# A nanobody against a polymerase beta nucleotidyltransferase domain

The target was a small protein containing a polymerase beta nucleotidyltransferase domain. Its binding site combined an acidic patch on strands and a loop with hydrophobic side chains from neighbouring helices and loops. The binder was a 124-residue nanobody.

Target sequence: MLKGKSKIEEKITIATDYLKSLGCKEIILFGSLAIGDADEFSDIDLAVSGISPRTYFKTVTEISSKVGCKVDLITMDYISENFREKIRKEGRTLYAK

Starting nanobody: QVQLVESGGGLVQAGGSLRLSCAASGRTDSTKIMGWFRQAPGKEREFVAAIILKYGDTYYADSVKGRFTISRDNAKNTVYLQMNSLKPEDTAVYYCAAGLFTIDARDESLYDYWGQGTQVTVSS

Here is the predicted structure of the unmutated complex.
């Protein structure tokens, strides 16, 4: 009955493919999914680099609908250095050029 | 439709401390960032501090770094600004602001909701 992990992995793949199509340099999964604390209702927390602010604003409004679950997207270019370091240390790189 | 109410302002002597609060109400579920701006008489409004509500990541103006601390209590939809080692140049009306995006926390144009402001006066 519980199939949340395989469904979430499919949604992570959908999100990654979408973000790659926008020309980003790097995609990192972080938060509960990256550290193994997730369930089927967990948000997908993603950090990206290499997209313009205009692309970011558009993507934030569209990504959850395209993926079919809640996606919280942040840009590495505009967060604090300490938060960036935490994401790189604890996150899982999904894509890098 | 987010309403922001500041409290905690007042008169304090230089070297003293104040704690500002900003309570958010209404449709707060889409709010991603909250921050503080201040405006002294005859000056432009300037960024003070901001916090990303979900992650707790914080941002400070150089002039307040080390003296001010922003924090949040998500259960109460409230952010706080602890102001220590206050100086006369900190005298201003302090405004709470809330925004839907976490990009460029220092840019006031990206904050959609604003409080009415609370006066902070630091005497020498």
């Amino acid at each position: 009955m519980l199939k949340g992990k395989s469904k979430i992995e499919e949604k992570i793949t959908i999100a990654t493919d979408y973000l790659k199509s926008l020309g980003c340099k790097e995609i990192i999964l972080f938060g509960s999914l990256a550290i193994g604390d997730a369930d089927e209702f967990s948000d997908i927390d993603l950090a990206v680099s290499g997209i313009s602010p205009r692309t970011y604003f558009k993507t934030v409004t569209e990504i959850s609908s395209k993926v079919g679950c809640k996606v919280d997207l942040i840009t590495m270019d505009y967060i604090s250095e300490n938060f960036r370091e935490k994401i790189r240390k604890e996150g899982r790189t999904l894509y890098a050029k | 439709q987010v309403q922001l109410v500041e409290s905690g302002g007042g008169l304090v002597q230089a070297g003293g401390s104040l704690r500002l609060s900003c309570a958010a109400s209404g449709r707060t579920d889409s709010t991603k960032i909250m921050g503080w701006f201040r405006q002294a008489p005859g000056k432009e409004r300037e960024f003070v501090a901001a916090i990303i509500l979900k992650y707790g990541d914080t941002y400070y103006a150089d002039s307040v770094k080390g003296r001010f601390t922003i924090s949040r209590d998500n259960a109460k939809n409230t952010v706080y600004l602890q102001m220590n080692s206050l100086k006369p140049e900190d005298t201003a009306v302090y405004y709470c602001a809330a925004g839907l995006f976490t990009i460029d926390a220092r840019d006031e144009s990206l904050y959609d909701y604003w409080g009415q402001g609370t006066q902070v006066t630091v005497s020498s």

Numbering runs sequentially along each chain, without an antibody scheme. All structures and binding effects described here came from computation, and none was measured.

In the starting model, the nanobody's CDR2 faced the target's Asp43, Asp45 and Asp72, together with Phe30 and the stretch from Ile79 to Phe83. CDR3 lay across the target helix bearing Pro53, Tyr56, Phe57 and Val60. Each trial made one mutation in the nanobody and was compared with the parent sequence, the best design up to that point.

## The helical face and the acidic patch

Trial 1 was Ile103Trp in CDR3, where isoleucine nestled among the target's Pro53, Tyr56, Phe57, Thr75 and Tyr78. Computed binding was essentially unchanged, and the parent sequence stayed. Tryptophan kept those neighbours and reached target Ser52, so there seemed to be room for a large ring, though no clear benefit in this background.

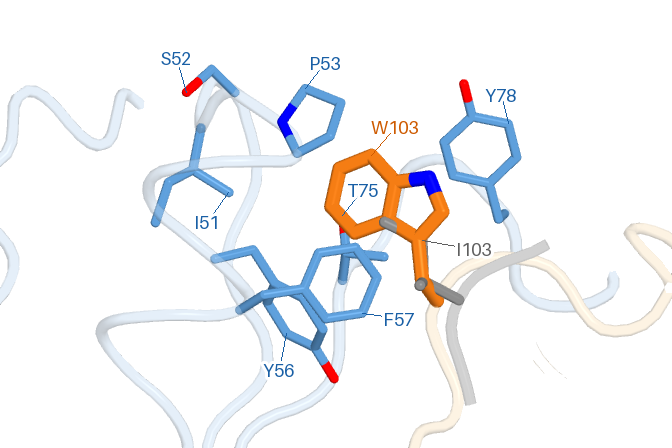
Ile103Trp beside target Pro53, Tyr56, Phe57 and Tyr78, with the old side chain gray, the new one orange and target residues blue. In every panel, a dashed line is a polar contact in that particular model; only those that persist from model to model count as bonds in the text.

Trial 2, Lys54Gly, removed a CDR2 side chain that formed salt bridges with the target's Asp43, Asp45 and Asp72. The variant scored far below the parent sequence in the prediction and could not be placed reliably on the target. Clustered carboxylates favour a nearby positive charge, which glycine could not supply.

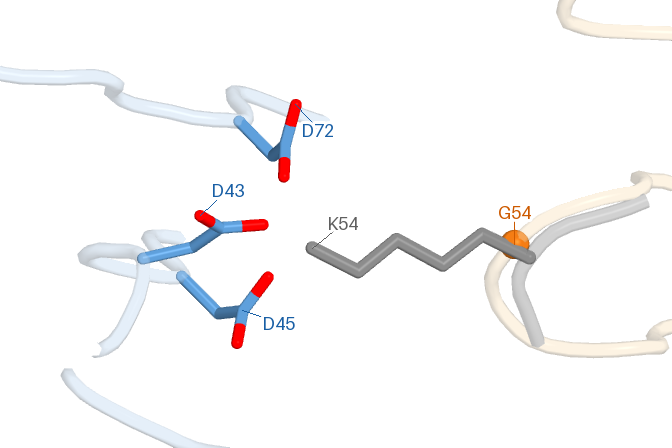
Lys54Gly laid onto the parent's pose, with target Asp43, Asp45 and Asp72.

In trial 3, Asp57Asn changed a CDR2 residue that hydrogen-bonded to the side chain and backbone of target Ser80 and leaned against Phe83. Computed binding went down. Asparagine retained only the Phe83 contact, and the nanobody's Thr102 also lost its hydrogen bond to target Tyr56. Since the two side chains are nearly the same shape, the missing charge was a plausible cause.

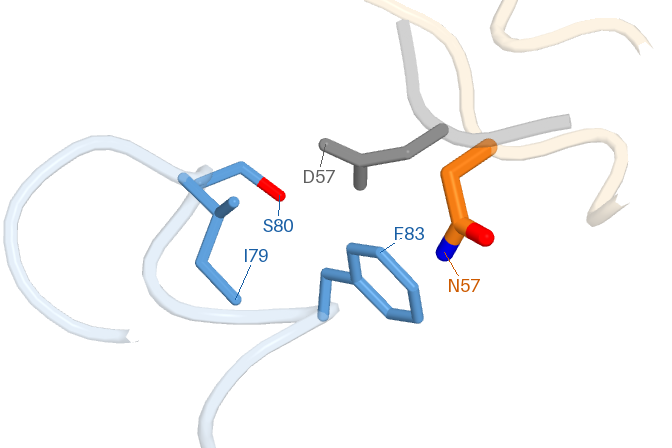
Asp57Asn with target Ile79, Ser80 and Phe83.

Lys54Pro, in trial 4, again replaced the lysine paired with the target's aspartates. It was predicted to weaken binding severely, and no dependable pose emerged. Proline lacks the charge just as glycine does, and its ring may also have strained the loop.

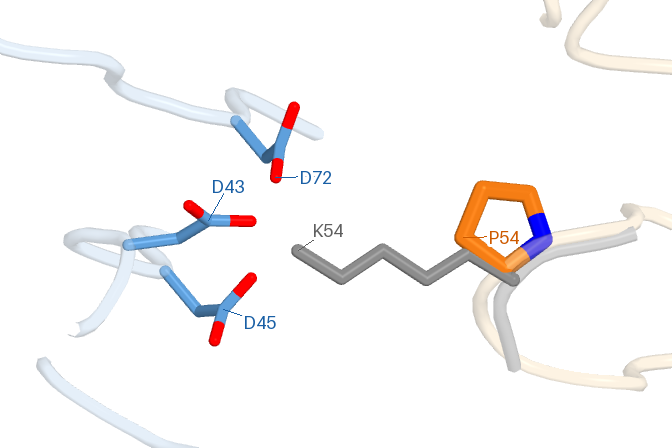
Lys54Pro superposed on the parent's pose, beside target Asp43, Asp45 and Asp72.

Trial 5 made Phe101Val in CDR3, where the ring rested against Phe57 and Val60 on the target helix. The variant came out behind in the prediction. Valine still touched Phe57 but no longer Val60, suggesting that this patch needed a hydrophobic side chain long enough to span both.

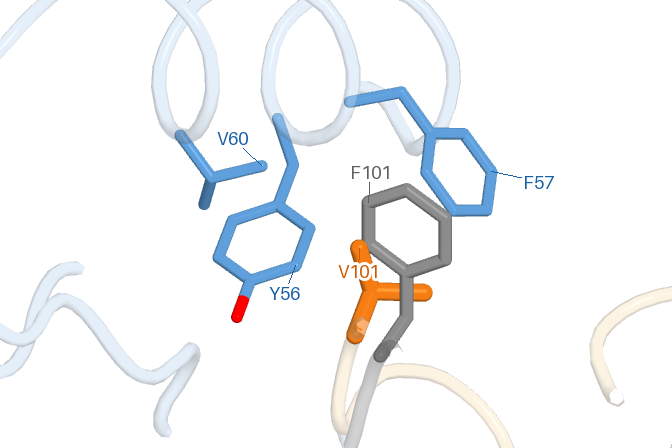
Phe101Val against target Tyr56, Phe57 and Val60.

Trial 6, Asp57Glu, lengthened the acidic side chain that engaged target Ser80 and Phe83. It drew level with the parent sequence in silico and was not adopted. Like asparagine, glutamate kept the Phe83 contact and lost the hydrogen bonds to Ser80. Those bonds therefore could not explain the difference between the two, and negative charge looked the likelier requirement.

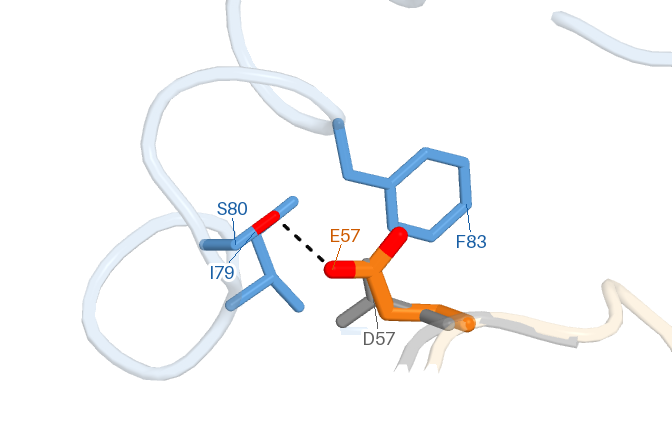
Asp57Glu near target Ile79, Ser80 and Phe83.

## Between the helix and the adjacent strand

In trial 7, Thr102Met replaced a CDR3 residue hydrogen-bonded to target Tyr56. Computed binding went up, and this variant became the parent sequence. Methionine gave up that bond and settled against Ile74 on a target strand. Its long, flexible side chain probably covered nonpolar surface that threonine could not reach.

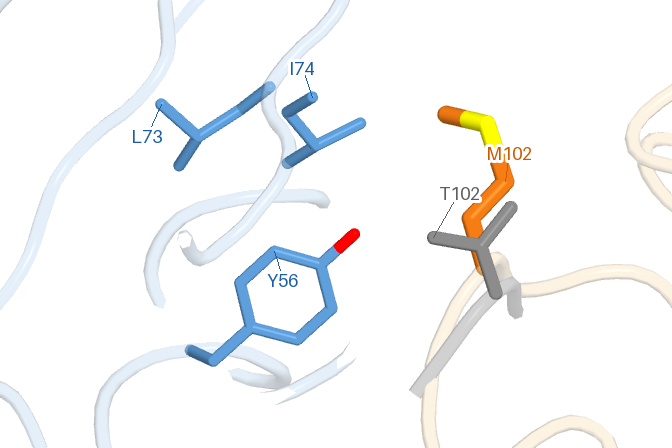
Thr102Met with target Tyr56, Leu73 and Ile74.

Trial 8 repeated Ile103Trp, now alongside Met102, where the isoleucine touched the target's Pro53, Tyr56, Phe57 and Tyr78. This time the mutation came out ahead in the prediction and was carried forward. Tryptophan held those contacts and added target Thr75, which isoleucine had touched in the starting design but not in this parent. Met102 may have shifted the loop enough to leave space worth filling, so the same mutation had a different value with a different neighbour.

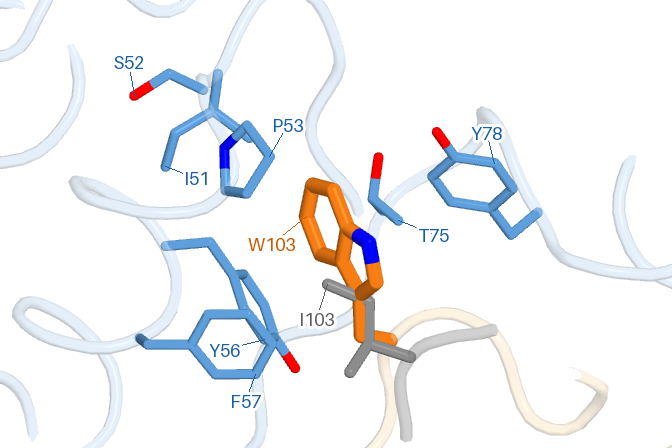
Ile103Trp among target Pro53, Tyr56, Phe57, Thr75 and Tyr78.

## Around the Ile79–Ser80 loop and the helical face

Asp57Met, in trial 9, put a nonpolar chain in place of the carboxylate bonded to target Ser80 and lying beside Phe83. It underperformed badly in silico. Methionine touched target Ile79 and Phe83 but made no hydrogen bonds to Ser80. Extra hydrophobic contact apparently could not stand in for an acidic group.

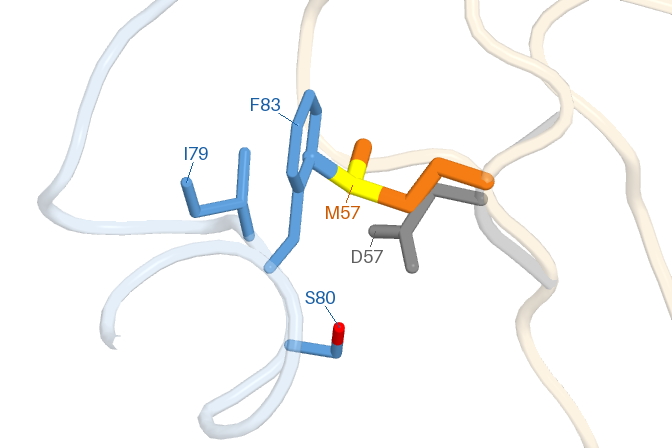
Asp57Met alongside target Ile79, Ser80 and Phe83.

Trial 10 was Phe101Arg, at the ring covering target Phe57 and Val60. Computed binding fell sharply. Arginine only grazed Phe57, although the nanobody's Ile52 picked up a contact with target Phe83. As with valine, Val60 was no longer covered, and a charged group probably suited this greasy surface even less.

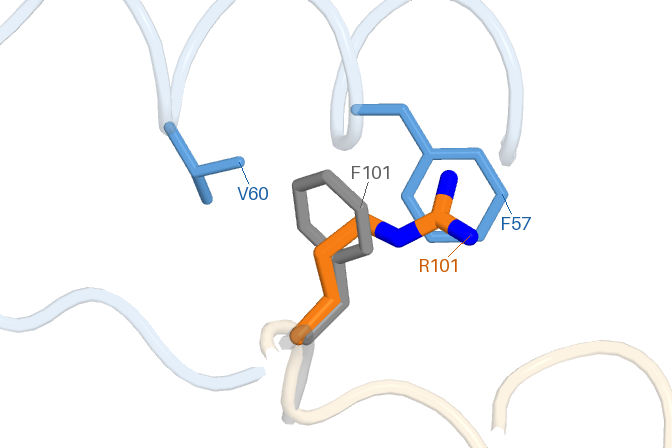
Phe101Arg facing target Phe57 and Val60.

Trial 11, Arg106Ile, changed a CDR3 residue that only brushed target Tyr78. The variant finished far behind the parent sequence in the prediction. Isoleucine made no lasting contact with the target, but so small a loss hardly explained the result. The arginine may have helped to shape CDR3.

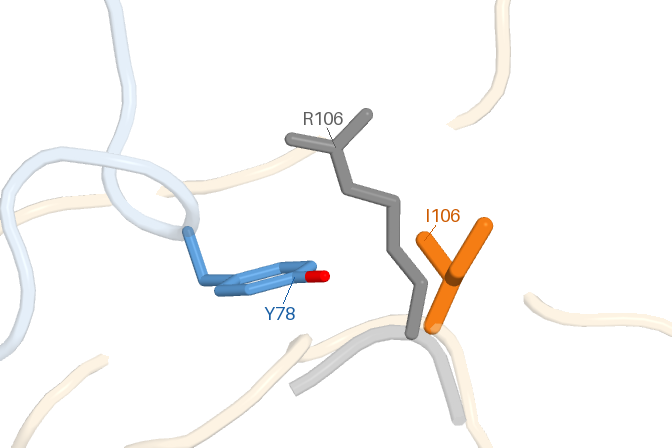
Arg106Ile near target Tyr78.

In trial 12, Tyr59His altered a CDR2 ring that lay against the target's Ile79 and Ser80. It was predicted to strengthen binding, so His59 joined Met102 and Trp103 in the parent sequence. Histidine kept the same partners, while the nanobody's Asp57 gained close packing with Ser80. The smaller ring may have let CDR2 sit more snugly on this loop, though the contacts changed too little to be sure.

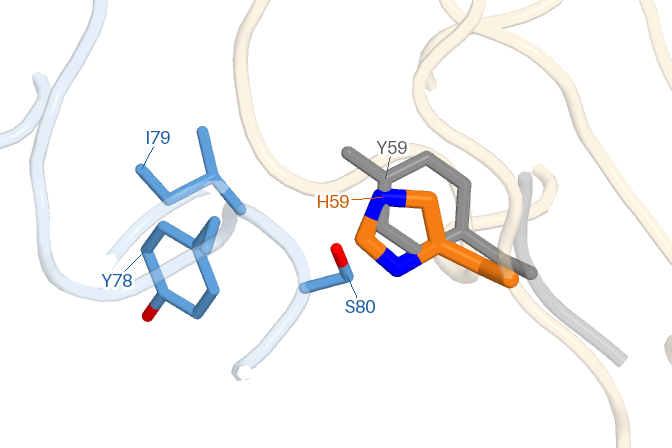
Tyr59His beside target Tyr78, Ile79 and Ser80.

## The acidic patch, its aromatic rim and Tyr78

Trial 13 introduced Lys54Ile, where the lysine bridged to target Asp43, Asp45 and Asp72 while sitting close to the like-charged Lys70. Predicted binding dropped steeply. Isoleucine merely touched Asp72. The nanobody's Tyr55 gained contact with target Ile74, but its Lys32 and Met102 lost their interactions with Asp72, and Trp103 left target Ile51. Together with glycine and proline, this pointed to the positive charge as the feature that mattered, even with Lys70 nearby.

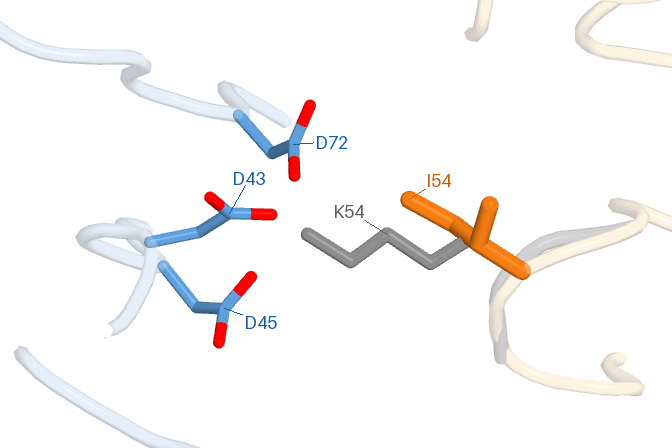
Lys54Ile with target Asp43, Asp45 and Asp72.

Tyr55Gly, in trial 14, deleted a CDR2 ring that contacted the target's Phe30, Asp45 and Phe83 and hydrogen-bonded to Asp45. The variant scored far below the parent sequence in silico, and its placement on the target was uncertain. Tyrosine offered both an aromatic surface for the phenylalanines and a hydroxyl suited to the carboxylate, and losing both probably removed an anchor.

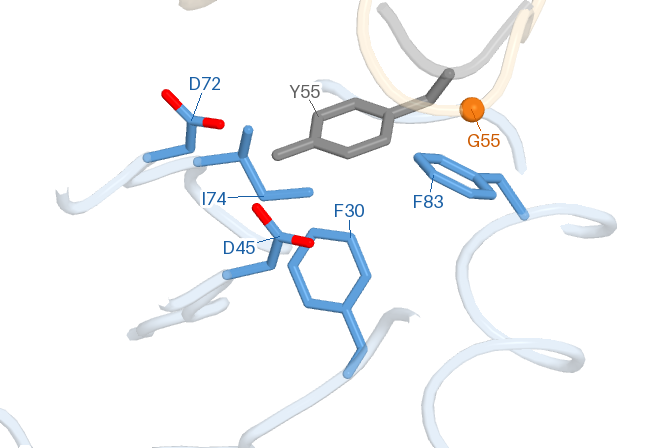
Tyr55Gly amid target Phe30, Asp45, Asp72, Ile74 and Phe83.

Trial 15 tested Asp104Leu at a CDR3 residue resting against target Tyr78. It was predicted to weaken binding greatly. Leucine still touched Tyr78, but elsewhere the nanobody lost the salt bridge from Lys32 to target Asp72, the backbone hydrogen bond from Met102 to target Tyr56, and the contact between Trp103 and target Ile51. These scattered losses suggested that the aspartate helped hold CDR3 in position.

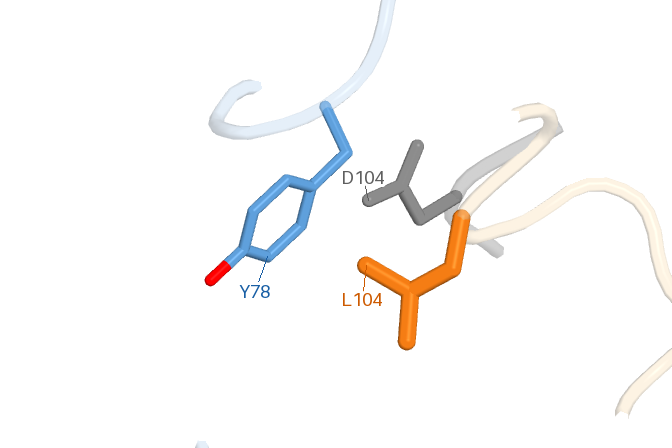
Asp104Leu next to target Tyr78.

In trial 16, Tyr55Arg replaced the ring lying against target Phe30 and Phe83 and bonded to Asp45. The variant underperformed by a wide margin in silico and gave no trustworthy pose. Although arginine can pair with aspartate, it presumably could not reproduce the aromatic packing, which glycine had also lacked.

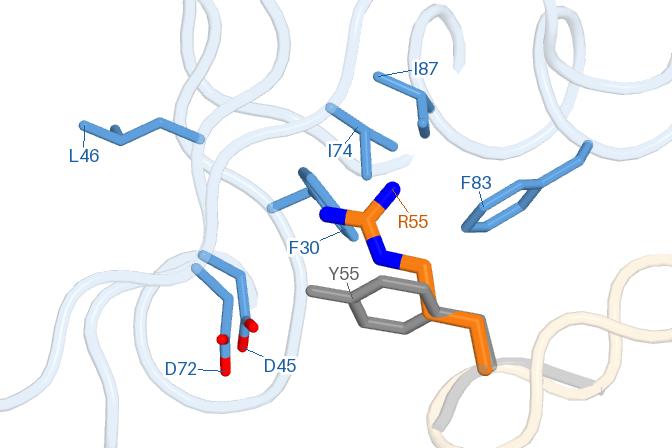
Tyr55Arg laid onto the parent's pose, with target Phe30, Asp45, Asp72 and Phe83.

## Ser80 and the Phe83 helix

Trial 17 was Asp57Tyr, at the aspartate hydrogen-bonded to target Ser80 and nestled against Ser80 and Phe83. Computed binding went down heavily. The nanobody shifted, with the tyrosine touching target Phe83 and Lys86 and hydrogen-bonding to Glu90. Its Ile52 and His59 gained contact with Phe83, but Tyr55 parted from Phe83, His59 from target Ile79, and Phe101 from target Val60. The uncharged, bulky ring seemed to find new partners at the expense of established ones.

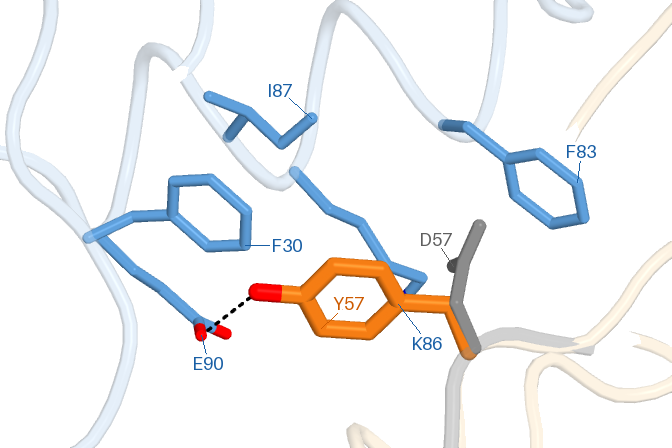
Asp57Tyr with the parent laid onto the variant's pose, near target Phe83, Lys86 and Glu90.

Asp57Thr, in trial 18, put a small polar residue at the same Ser80 and Phe83 contact. It came out far behind in the prediction. Threonine touched only Phe83, while the nanobody's Met102 lost its backbone bond to target Tyr56 and Trp103 lost target Ile51. Bulk alone therefore could not account for the setbacks here, and a hydroxyl appeared to be no substitute for a carboxylate.

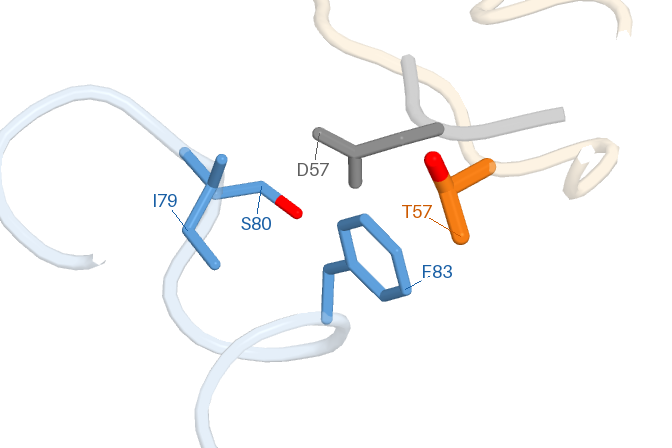
Asp57Thr with target Ile79, Ser80 and Phe83.

Trial 19, Asp57Trp, exchanged the aspartate at target Ser80 and Phe83 for an indole. The variant scored far below the parent sequence in silico. In a shifted pose, tryptophan touched the target's Phe30, Phe83, Lys86 and Ile87, while the nanobody's Thr58 backbone and His59 bonded to target Asn82 and its Ile52 met Phe83. However, Tyr55 lost Phe83, and His59 left target Ile79 and Ser80. As with tyrosine, new contacts apparently did not repay the lost charge and the displacement of CDR2.

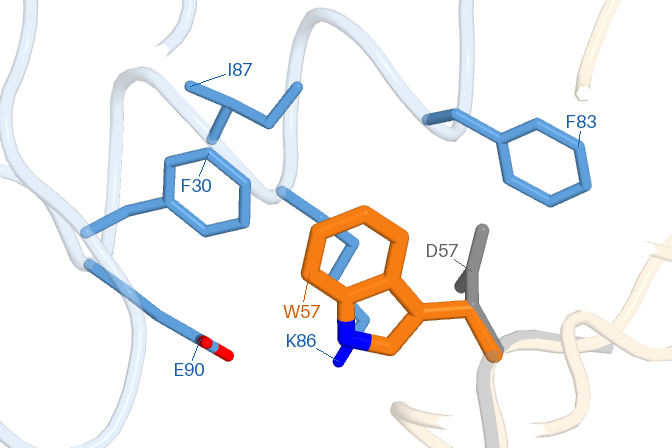
Asp57Trp with the parent laid onto the variant's pose, among target Phe30, Phe83, Lys86 and Ile87.

## What this target wants from a binder

The best design was Tyr59His + Thr102Met + Ile103Trp, which far outperformed the starting nanobody in silico and had a confidently modelled interface.

Final nanobody: QVQLVESGGGLVQAGGSLRLSCAASGRTDSTKIMGWFRQAPGKEREFVAAIILKYGDTHYADSVKGRFTISRDNAKNTVYLQMNSLKPEDTAVYYCAAGLFMWDARDESLYDYWGQGTQVTVSS

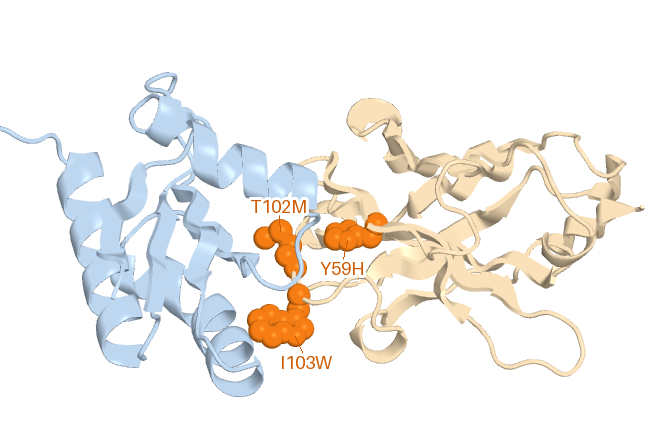
The final complex, with the target pale blue, the nanobody pale orange and side chains that differ from the start as orange spheres.

In CDR2, the predictions favoured lysine at position 54 for the target's aspartate cluster, and tyrosine at 55 to join Phe30 and Phe83 with Asp45. Position 57, beside target Ser80, preferred an acidic side chain, with glutamate about equal to aspartate in the starting background. At 59, histidine was preferred to tyrosine against target Ile79 and Ser80.

In CDR3, they favoured large hydrophobic side chains: phenylalanine at 101 across target Phe57 and Val60, methionine at 102 reaching target Ile74, and, with that methionine present, tryptophan at 103 between the target helix and Tyr78. Asp104 and Arg106 were worth keeping despite their modest direct contacts.

The changes to avoid, by these predictions, were removing the charge at 54 or 57, giving up the ring at 55 or 101, making 104 or 106 hydrophobic, and adding bulk at 57 that displaced the rest of the interface.